User: The target is RNA 2',3'-cyclic phosphodiesterase from Bacillales.

Target sequence: MTHTDSNAMDRLFVAVHLSPDASASLAAWADKLKPQASFRKWVHPQDYHITVQFLGDTPRERIPELTAGLAAAAAEHKPFSLGVHDAGVFGASASPRILWAGIRGDLNALAKLQRSVVSRMESYGFVPEDRPYRPHITIARKFQGDEKFSMDIIGRPPVNIQWDVHELVLFRTNLHAAPMYEIVGVARLSTNF

Starting minibinder: SEFDQFKEVLDFAEAYGDVTEGQEEALKEAIRLGVKLKEEGKSFEEIKKEVSEYLDNFFTPEQEESWFRSEFVRRLLKLLQ

Predicted complex (target, then binder):
């Protein structure tokens, strides 16, 4: 009985997800890249997101408490617009570990929301990261091609991918599933400021 | 081996399961660095800073990777105390 397992741990993170149309457009771009760049894992289109804070392995029983905390943080913020802008990599340039799509739009609103979430989660015992927040959408992981990677192969994603952000999402990771991320909490931004 | 005292943090890294061979070697070097700095009489805040900065050369700013590196350092420091 899954609901009575007080010892269950979930790998959780807080994110902003994309609209279905934005995810589909980004997926179409990623599909054009797959035959040209060999990555071990390509992110499923339903899994595209912008991470706000990674929480790590967390007792499942805490999910309602964390969702209520996220709701309190989200209530202080209005909906805002984001879009995709550019692409890049993390890791070694000839063999990157992460291929990502960059973010444009209301980046100040996103940064303010991220700080509110981090501050709220700190009150629940989640230690803030000491590195600067670098929002992005992961497209693929772990380059494995025989030839060295070059950004020239990737090009740029379409500039018309944009959407409105209306909510934060609490995701649980199911490591062996595709799609890999399951929504376990939702926190809506406020329309009545 | 030299890592017998650090089994708990290495088991954590193995259970995480998503590190490259280069990252695995960097984690072992981070342990050696922590031990060296402790033997030199450095504070645990200094050890945390230097070990974290070393590992930043091997773990990207991607939030899950960054979280893993931070959690590894936290567990290492507990074992050094």
């Amino acid at each position: 009985m899954t609901h009575t397992d007080s010892n269950a741990m979930d790998r959780l993170f807080v994110a902003v997800h994309l609209s279905p149309d934005a995810s589909a457009s980004l997926a179409a771009w990623a599909d054009k890249l797959k035959p040209q760049a060999s990555f071990r894992k390509w992110v499923h289109p339903q899994d595209y997101h912008i991470t706000v804070q990674f929480l790590g392995d967390t007792p499942r029983e805490r999910i309602p408490e964390l969702t209520a905390g996220l709701a309190a943080a989200a209530a202080e913020h209005k909906p805002f617009s984001l879009g995709v802008h550019d692409a890049g990599v993390f890791g070694a340039s000839a063999s990157p570990r992460i291929l990502w799509a960059g973010i444009r739009g209301d980046l100040n609103a996103l940064a303010k929301l991220q700080r509110s979430v981090v501050s709220r989660m700190e009150s629940y015992g989640f230690v803030p990261e000491d590195r600067p927040y670098r929002p992005h959408i992961t497209i693929a992981r772990k380059f494995q091609g025989d030839e060295k990677f070059s950004m020239d192969i990737i090009g740029r994603p379409p500039v018309n991918i944009q959407w409105d952000v209306h909510e934060l999402v609490l995701f649980r990771t199911n490591l062996h599933a595709a799609p890999m991320y399951e929504i376990v909490g939702v926190a809506r931004l406020s329309t009545n400021f | 081996s030299e890592f017998d005292q650090f089994k708990e943090v290495l088991d954590f890294a193995e259970a995480y399961g998503d590190v490259t061979e280069g990252q695995e070697e960097a984690l072992k070097e981070a342990i050696r660095l922590g031990v060296k700095l402790k033997e030199e009489g450095k504070s645990f805040e200094e050890i945390k800073k230097e070990v974290s900065e070393y590992l930043d050369n091997f773990f990207t700013p991607e939030q899950e990777e960054s979280w893993f590196r931070s959690e590894f350092v936290r567990r290492l420091l507990k074992l050094l105390q």

Reply: All structures and binding effects here are predictions from modelled interfaces, not measurements.

User: What are the binder changes D56Q and R69Y together likely to do to binding?

Reply: Likely diminish it greatly. In the starting baseline, binder D56 and R69 form salt bridges with target R131 and D130, respectively. Removing both charges plausibly hurts, but the mutant has no reliable modelled placement, and neither change can be singled out.

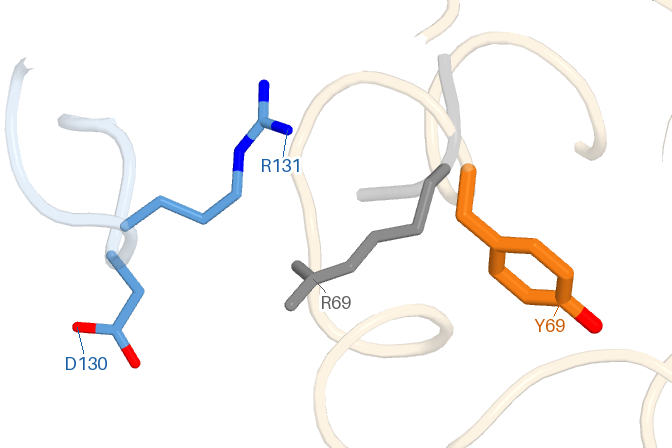
R69Y beside target D130 and R131, with the old side chain gray, the new one orange and target residues blue. Each close-up shows one of several predicted models, with close polar atoms joined by dashes; the text goes by what most predictions agree on, which may be fewer bonds.

User: Should I expect S66K to leave binding intact, or change it?

Reply: Expect a large change for the worse. Binder S66 hydrogen-bonds to target E129. The mutant's position is uncertain, though a long, positive lysine may fit poorly where a small hydroxyl sits.

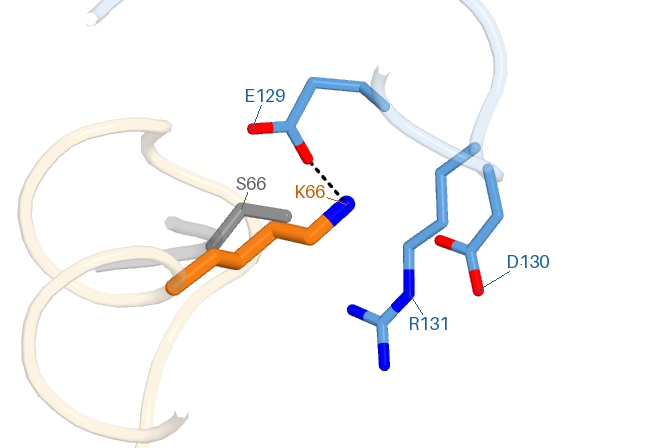
S66K with target E129, D130 and R131.

User: Quick question: does F44L make it bind better?

Reply: No, predicted binding stays about the same. Neither residue makes lasting target contact from this spot in the binder's third helix. The baseline keeps F44.

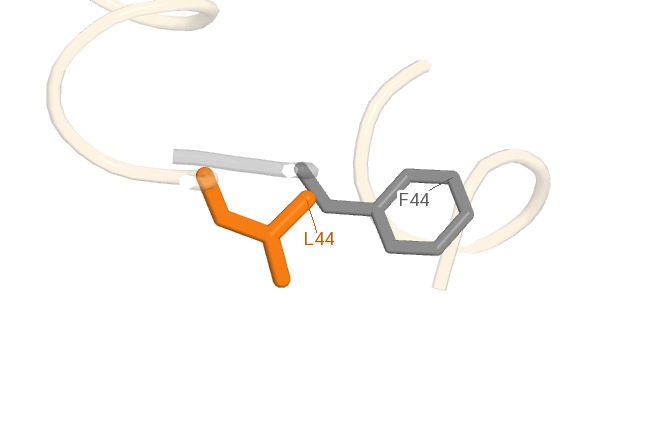
F44L, with no target residue near enough to draw.

User: What's D56S likely to do?

Reply: Likely weaken binding sharply. Serine in the third helix only grazes target R131, giving up aspartate's salt bridge. Hydrogen bonds from binder T60 to target R131 and binder S70 to target E129 also disappear, suggesting that the bridge steadies its surroundings.

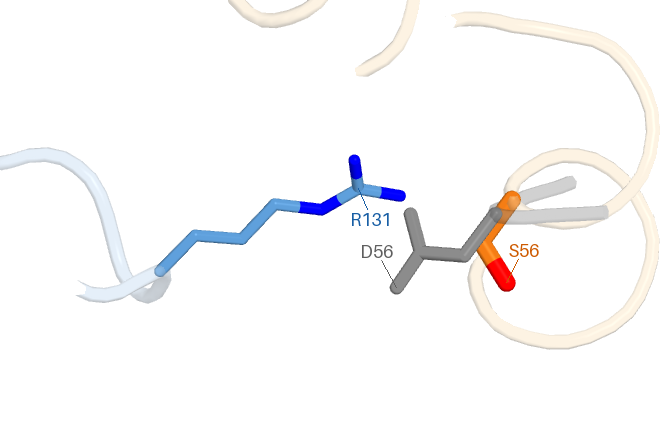
D56S with target R131.

User: Should I expect binding to hold or shift with T60Q?

Reply: Expect it to fall steeply. Glutamine keeps this loop position's contact with target F90 and backbone hydrogen bond to target R131, and adds a hydrogen bond to the target's G91 backbone. However, binder E64 loses its salt bridge to target R11, so the local gain may disturb the wider fit.

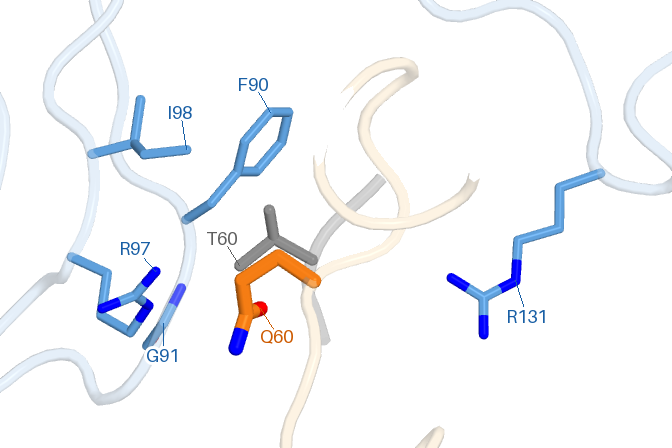
T60Q with target F90, G91, R97, I98 and R131.

User: Do D56E and E62W together improve binding?

Reply: No, predicted binding is far worse. Binder E56 still pairs with target R131. In the binder's loop, E62 lies against target F90 and I98 and bridges to R141, whereas W62 rests against I98 and R141 and hydrogen-bonds to target T138. Binder R69 gains a salt bridge to target E129. Trading charge for bulk at 62 may be the cost, but the changes aren't separated.

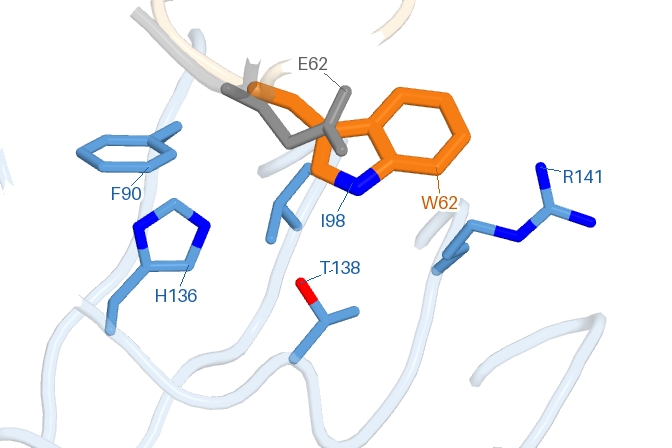
E62W with target F90, I98, H136, T138 and R141.

User: What's the likely effect of E62D?

Reply: It likely enhances binding, and this mutant becomes the baseline. Aspartate stays against target I98 and exchanges the F90 contact and R141 salt bridge for a hydrogen bond to target H136. The shorter acid seems to suit this site better.

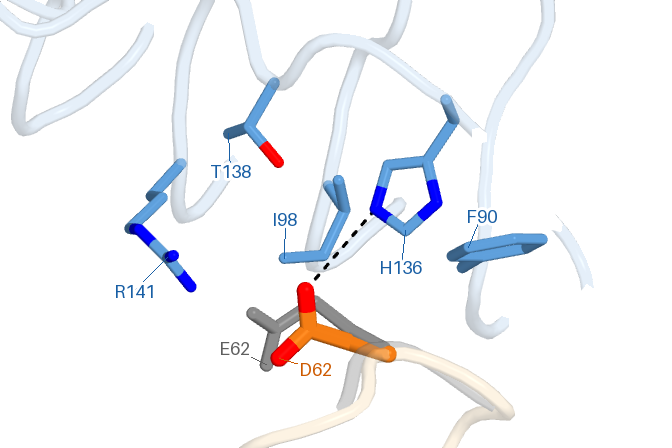
E62D with target F90, I98, H136, T138 and R141.

User: Should I expect W67E with R69Y to preserve binding or alter it?

Reply: Expect it to become much worse. In the binder's fourth helix, W67 covers target F54, L55 and G56, while R69 pairs with target D130 and lies against R131 despite their like charges. The mutant can't be placed reliably, and losing either the aromatic surface or the salt bridge could contribute.

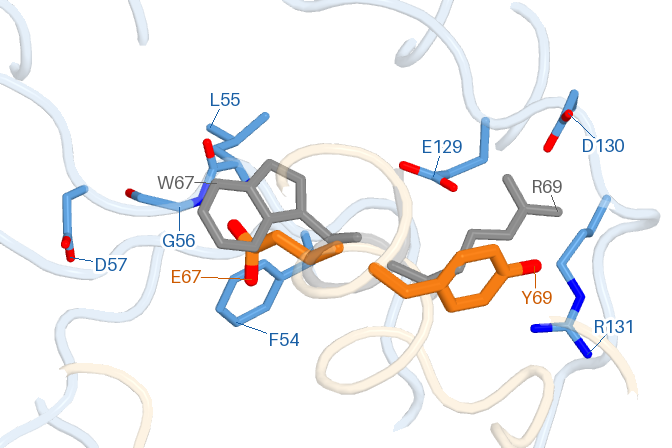
W67E and R69Y laid onto the baseline's pose, with target F54, L55, G56, D130 and R131.

User: Quick question: does Y16R help binding?

Reply: No, it's predicted to bind worse. Binder Y16, in a loop, leans on target R11. Arginine finds no stable partner, perhaps because R11 repels it, and binder D18 loses its salt bridge to target K142.

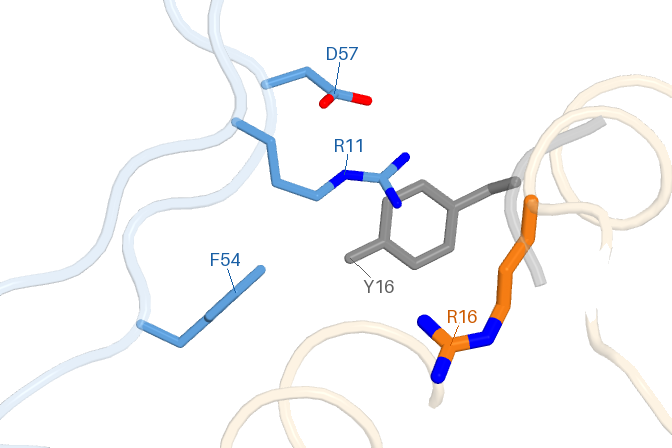
Y16R with target R11, F54 and D57.

User: What's D62Y likely to do to binding?

Reply: Likely diminish it severely. Binder D62 touches target I98 and hydrogen-bonds to H136. A large ring may not fit that arrangement, although there is no trustworthy mutant structure to show it.

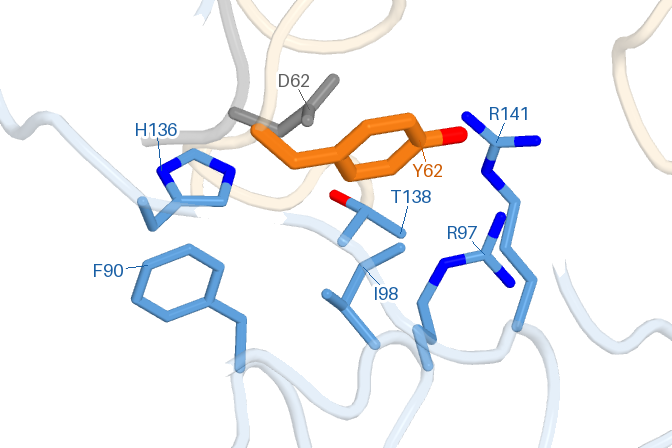
D62Y with target F90, R97, I98, H136, T138 and R141.

User: Should I expect F59L with E64M to leave binding intact, or change it?

Reply: Expect a change for the better, and both join the baseline. In the binder's loop, L59 only brushes target R131, without F59's backbone hydrogen bond. In the fourth helix, M64 keeps E64's contact with target F54 but drops the R11 salt bridge.

Elsewhere, binder A15 gains a backbone hydrogen bond to target R11, and binder Y16 meets and hydrogen-bonds to target D57. Binder D18 loses its bridge to target K142, D56 its packing against target R131, and S66 its hydrogen bond to target E129. The interface appears to resettle, but this mutant alone can't say which change is responsible.

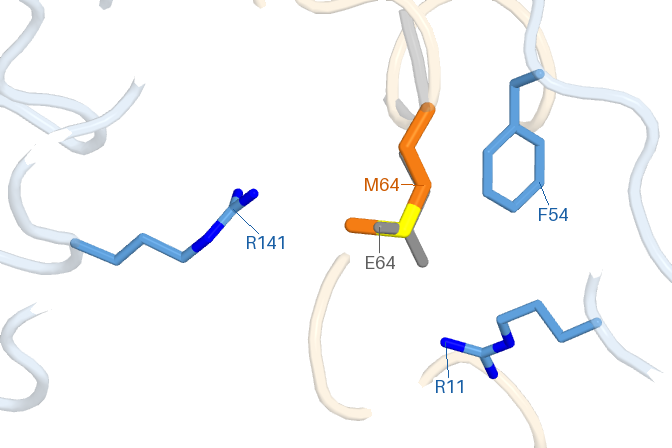
E64M with target R11, F54 and R141.

User: Does T60M make it bind better?

Reply: No, computed binding is about level, so T60 stays. Methionine keeps threonine's contacts and also reaches target G91 and I98. Among other shifts, binder D62 loses its hydrogen bond to target H136, and binder E65 switches its salt bridge from target R97 to R141. Gains and losses may cancel.

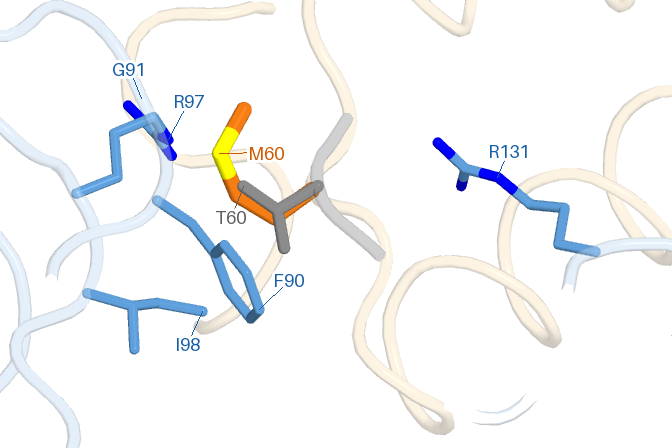
T60M with target F90, G91, R97, I98 and R131.

User: What's W67S likely to do?

Reply: Likely reduce binding drastically. No dependable bound arrangement emerges, but serine is presumably too small to replace tryptophan's broad ring over target F54, L55 and G56.

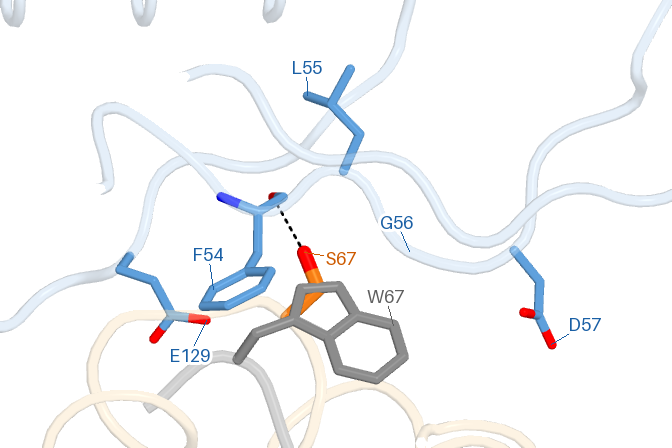
W67S with target F54, L55, G56, D57 and E129.

User: Should I expect binding to hold or shift with L59F?

Reply: Expect a large drop. Both residues merely skim target R131, so direct contacts don't explain it. Binder D18 and S66 regain their bonds to target K142 and E129, but binder Y16 loses its hold on target R11, F54 and D57. Leucine may help indirectly by shaping how the binder sits.

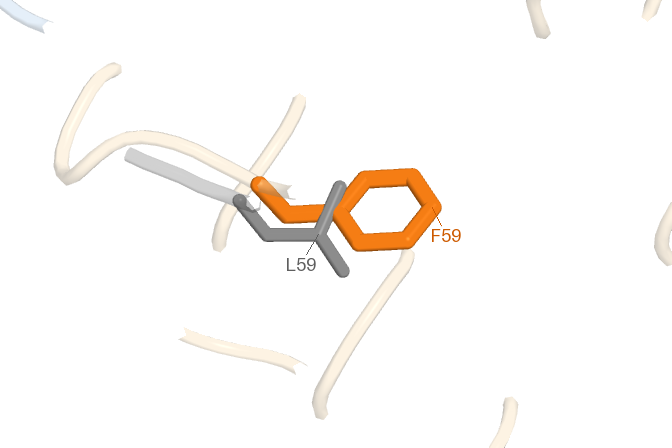
L59F, with no target residue within drawing range.

User: Quick question: does D62Y improve binding on the current baseline?

Reply: No, predicted binding is again far worse. Tyrosine leaves target I98 and H136 for F90 and R134, hydrogen-bonding to the latter. Despite some gains nearby, binder T60 loses its backbone bond to target R131, P61 its contact with target F90, and Q63 its contact with target Y133. The ring seems to displace the loop.

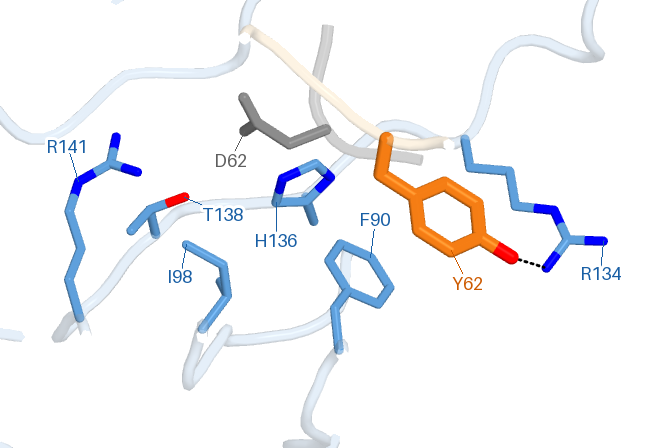
D62Y with target F90, I98, R134, H136, T138 and R141.

User: What's M64E likely to do to binding?

Reply: Likely almost nothing, and M64 stays. Both residues lie against target F54, and glutamate restores the salt bridge to target R11 without evident benefit. This points to F59L as the source of the earlier paired gain.

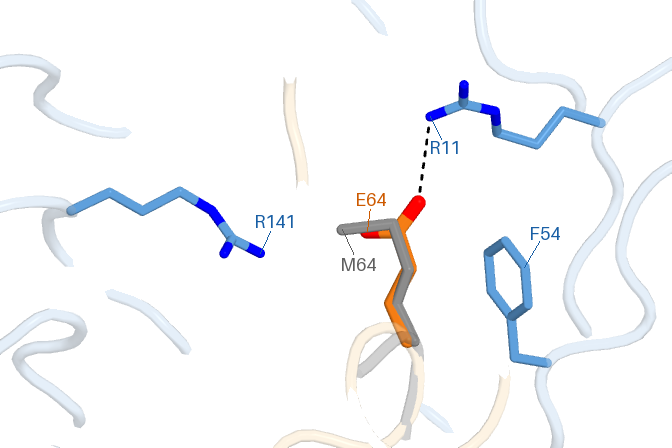
M64E with target R11, F54 and R141.

User: Should I expect D62A to leave binding intact, or change it?

Reply: Expect it to worsen greatly. Alanine's side chain cannot reproduce aspartate's hydrogen bond to target H136. The mutant's placement is unresolved, but smallness alone apparently isn't enough.

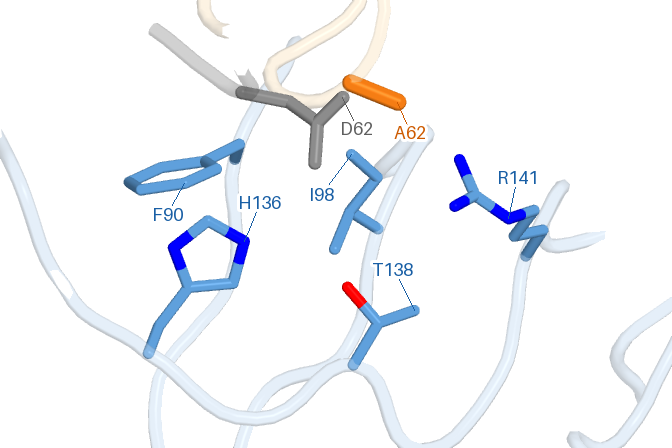
D62A laid onto the baseline's pose, with target F90, I98, H136, T138 and R141.

User: Which design comes out best, and what does this target want?

Reply: The best carries F59L, E62D and E64M. It is predicted to bind far better than the start, with a confidently modelled interface.

Final sequence: SEFDQFKEVLDFAEAYGDVTEGQEEALKEAIRLGVKLKEEGKSFEEIKKEVSEYLDNFLTPDQMESWFRSEFVRRLLKLLQ

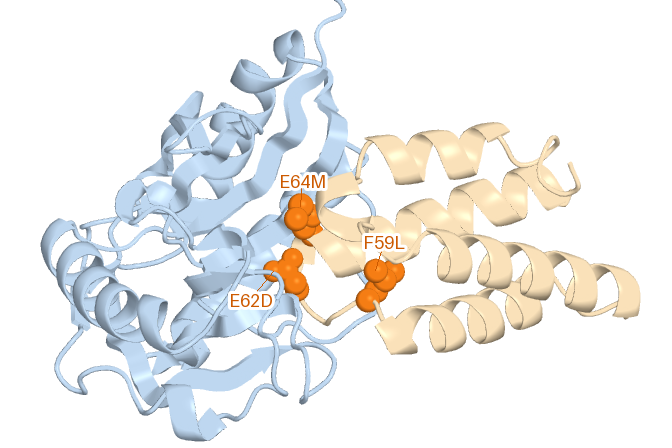
The whole final complex, with the target pale blue, the binder pale orange and the side chains changed from the start as orange spheres.

The predictions favor an interface built around the binder's loop at 59–62 and its flanking helices. They prefer a short acid at 62 beside target I98 and H136, tryptophan at 67 over target F54, L55 and G56, and an acid at 56 facing target R131. Leucine beats phenylalanine at 59 despite little direct contact.

They also favor keeping binder Y16 near target R11 and D57, and serine at 66. Binder R69 pairs with target D130, though its separate worth is untested. Position 60 accepts threonine or methionine, and 64 accepts methionine or glutamate against target F54.

The binder changes they disfavor are tyrosine or alanine at 62, serine at 56 or 67, glutamine at 60, lysine at 66 and arginine at 16. An added salt bridge or hydrogen bond is no guarantee of better predicted binding, so each needs weighing against the rest of the interface.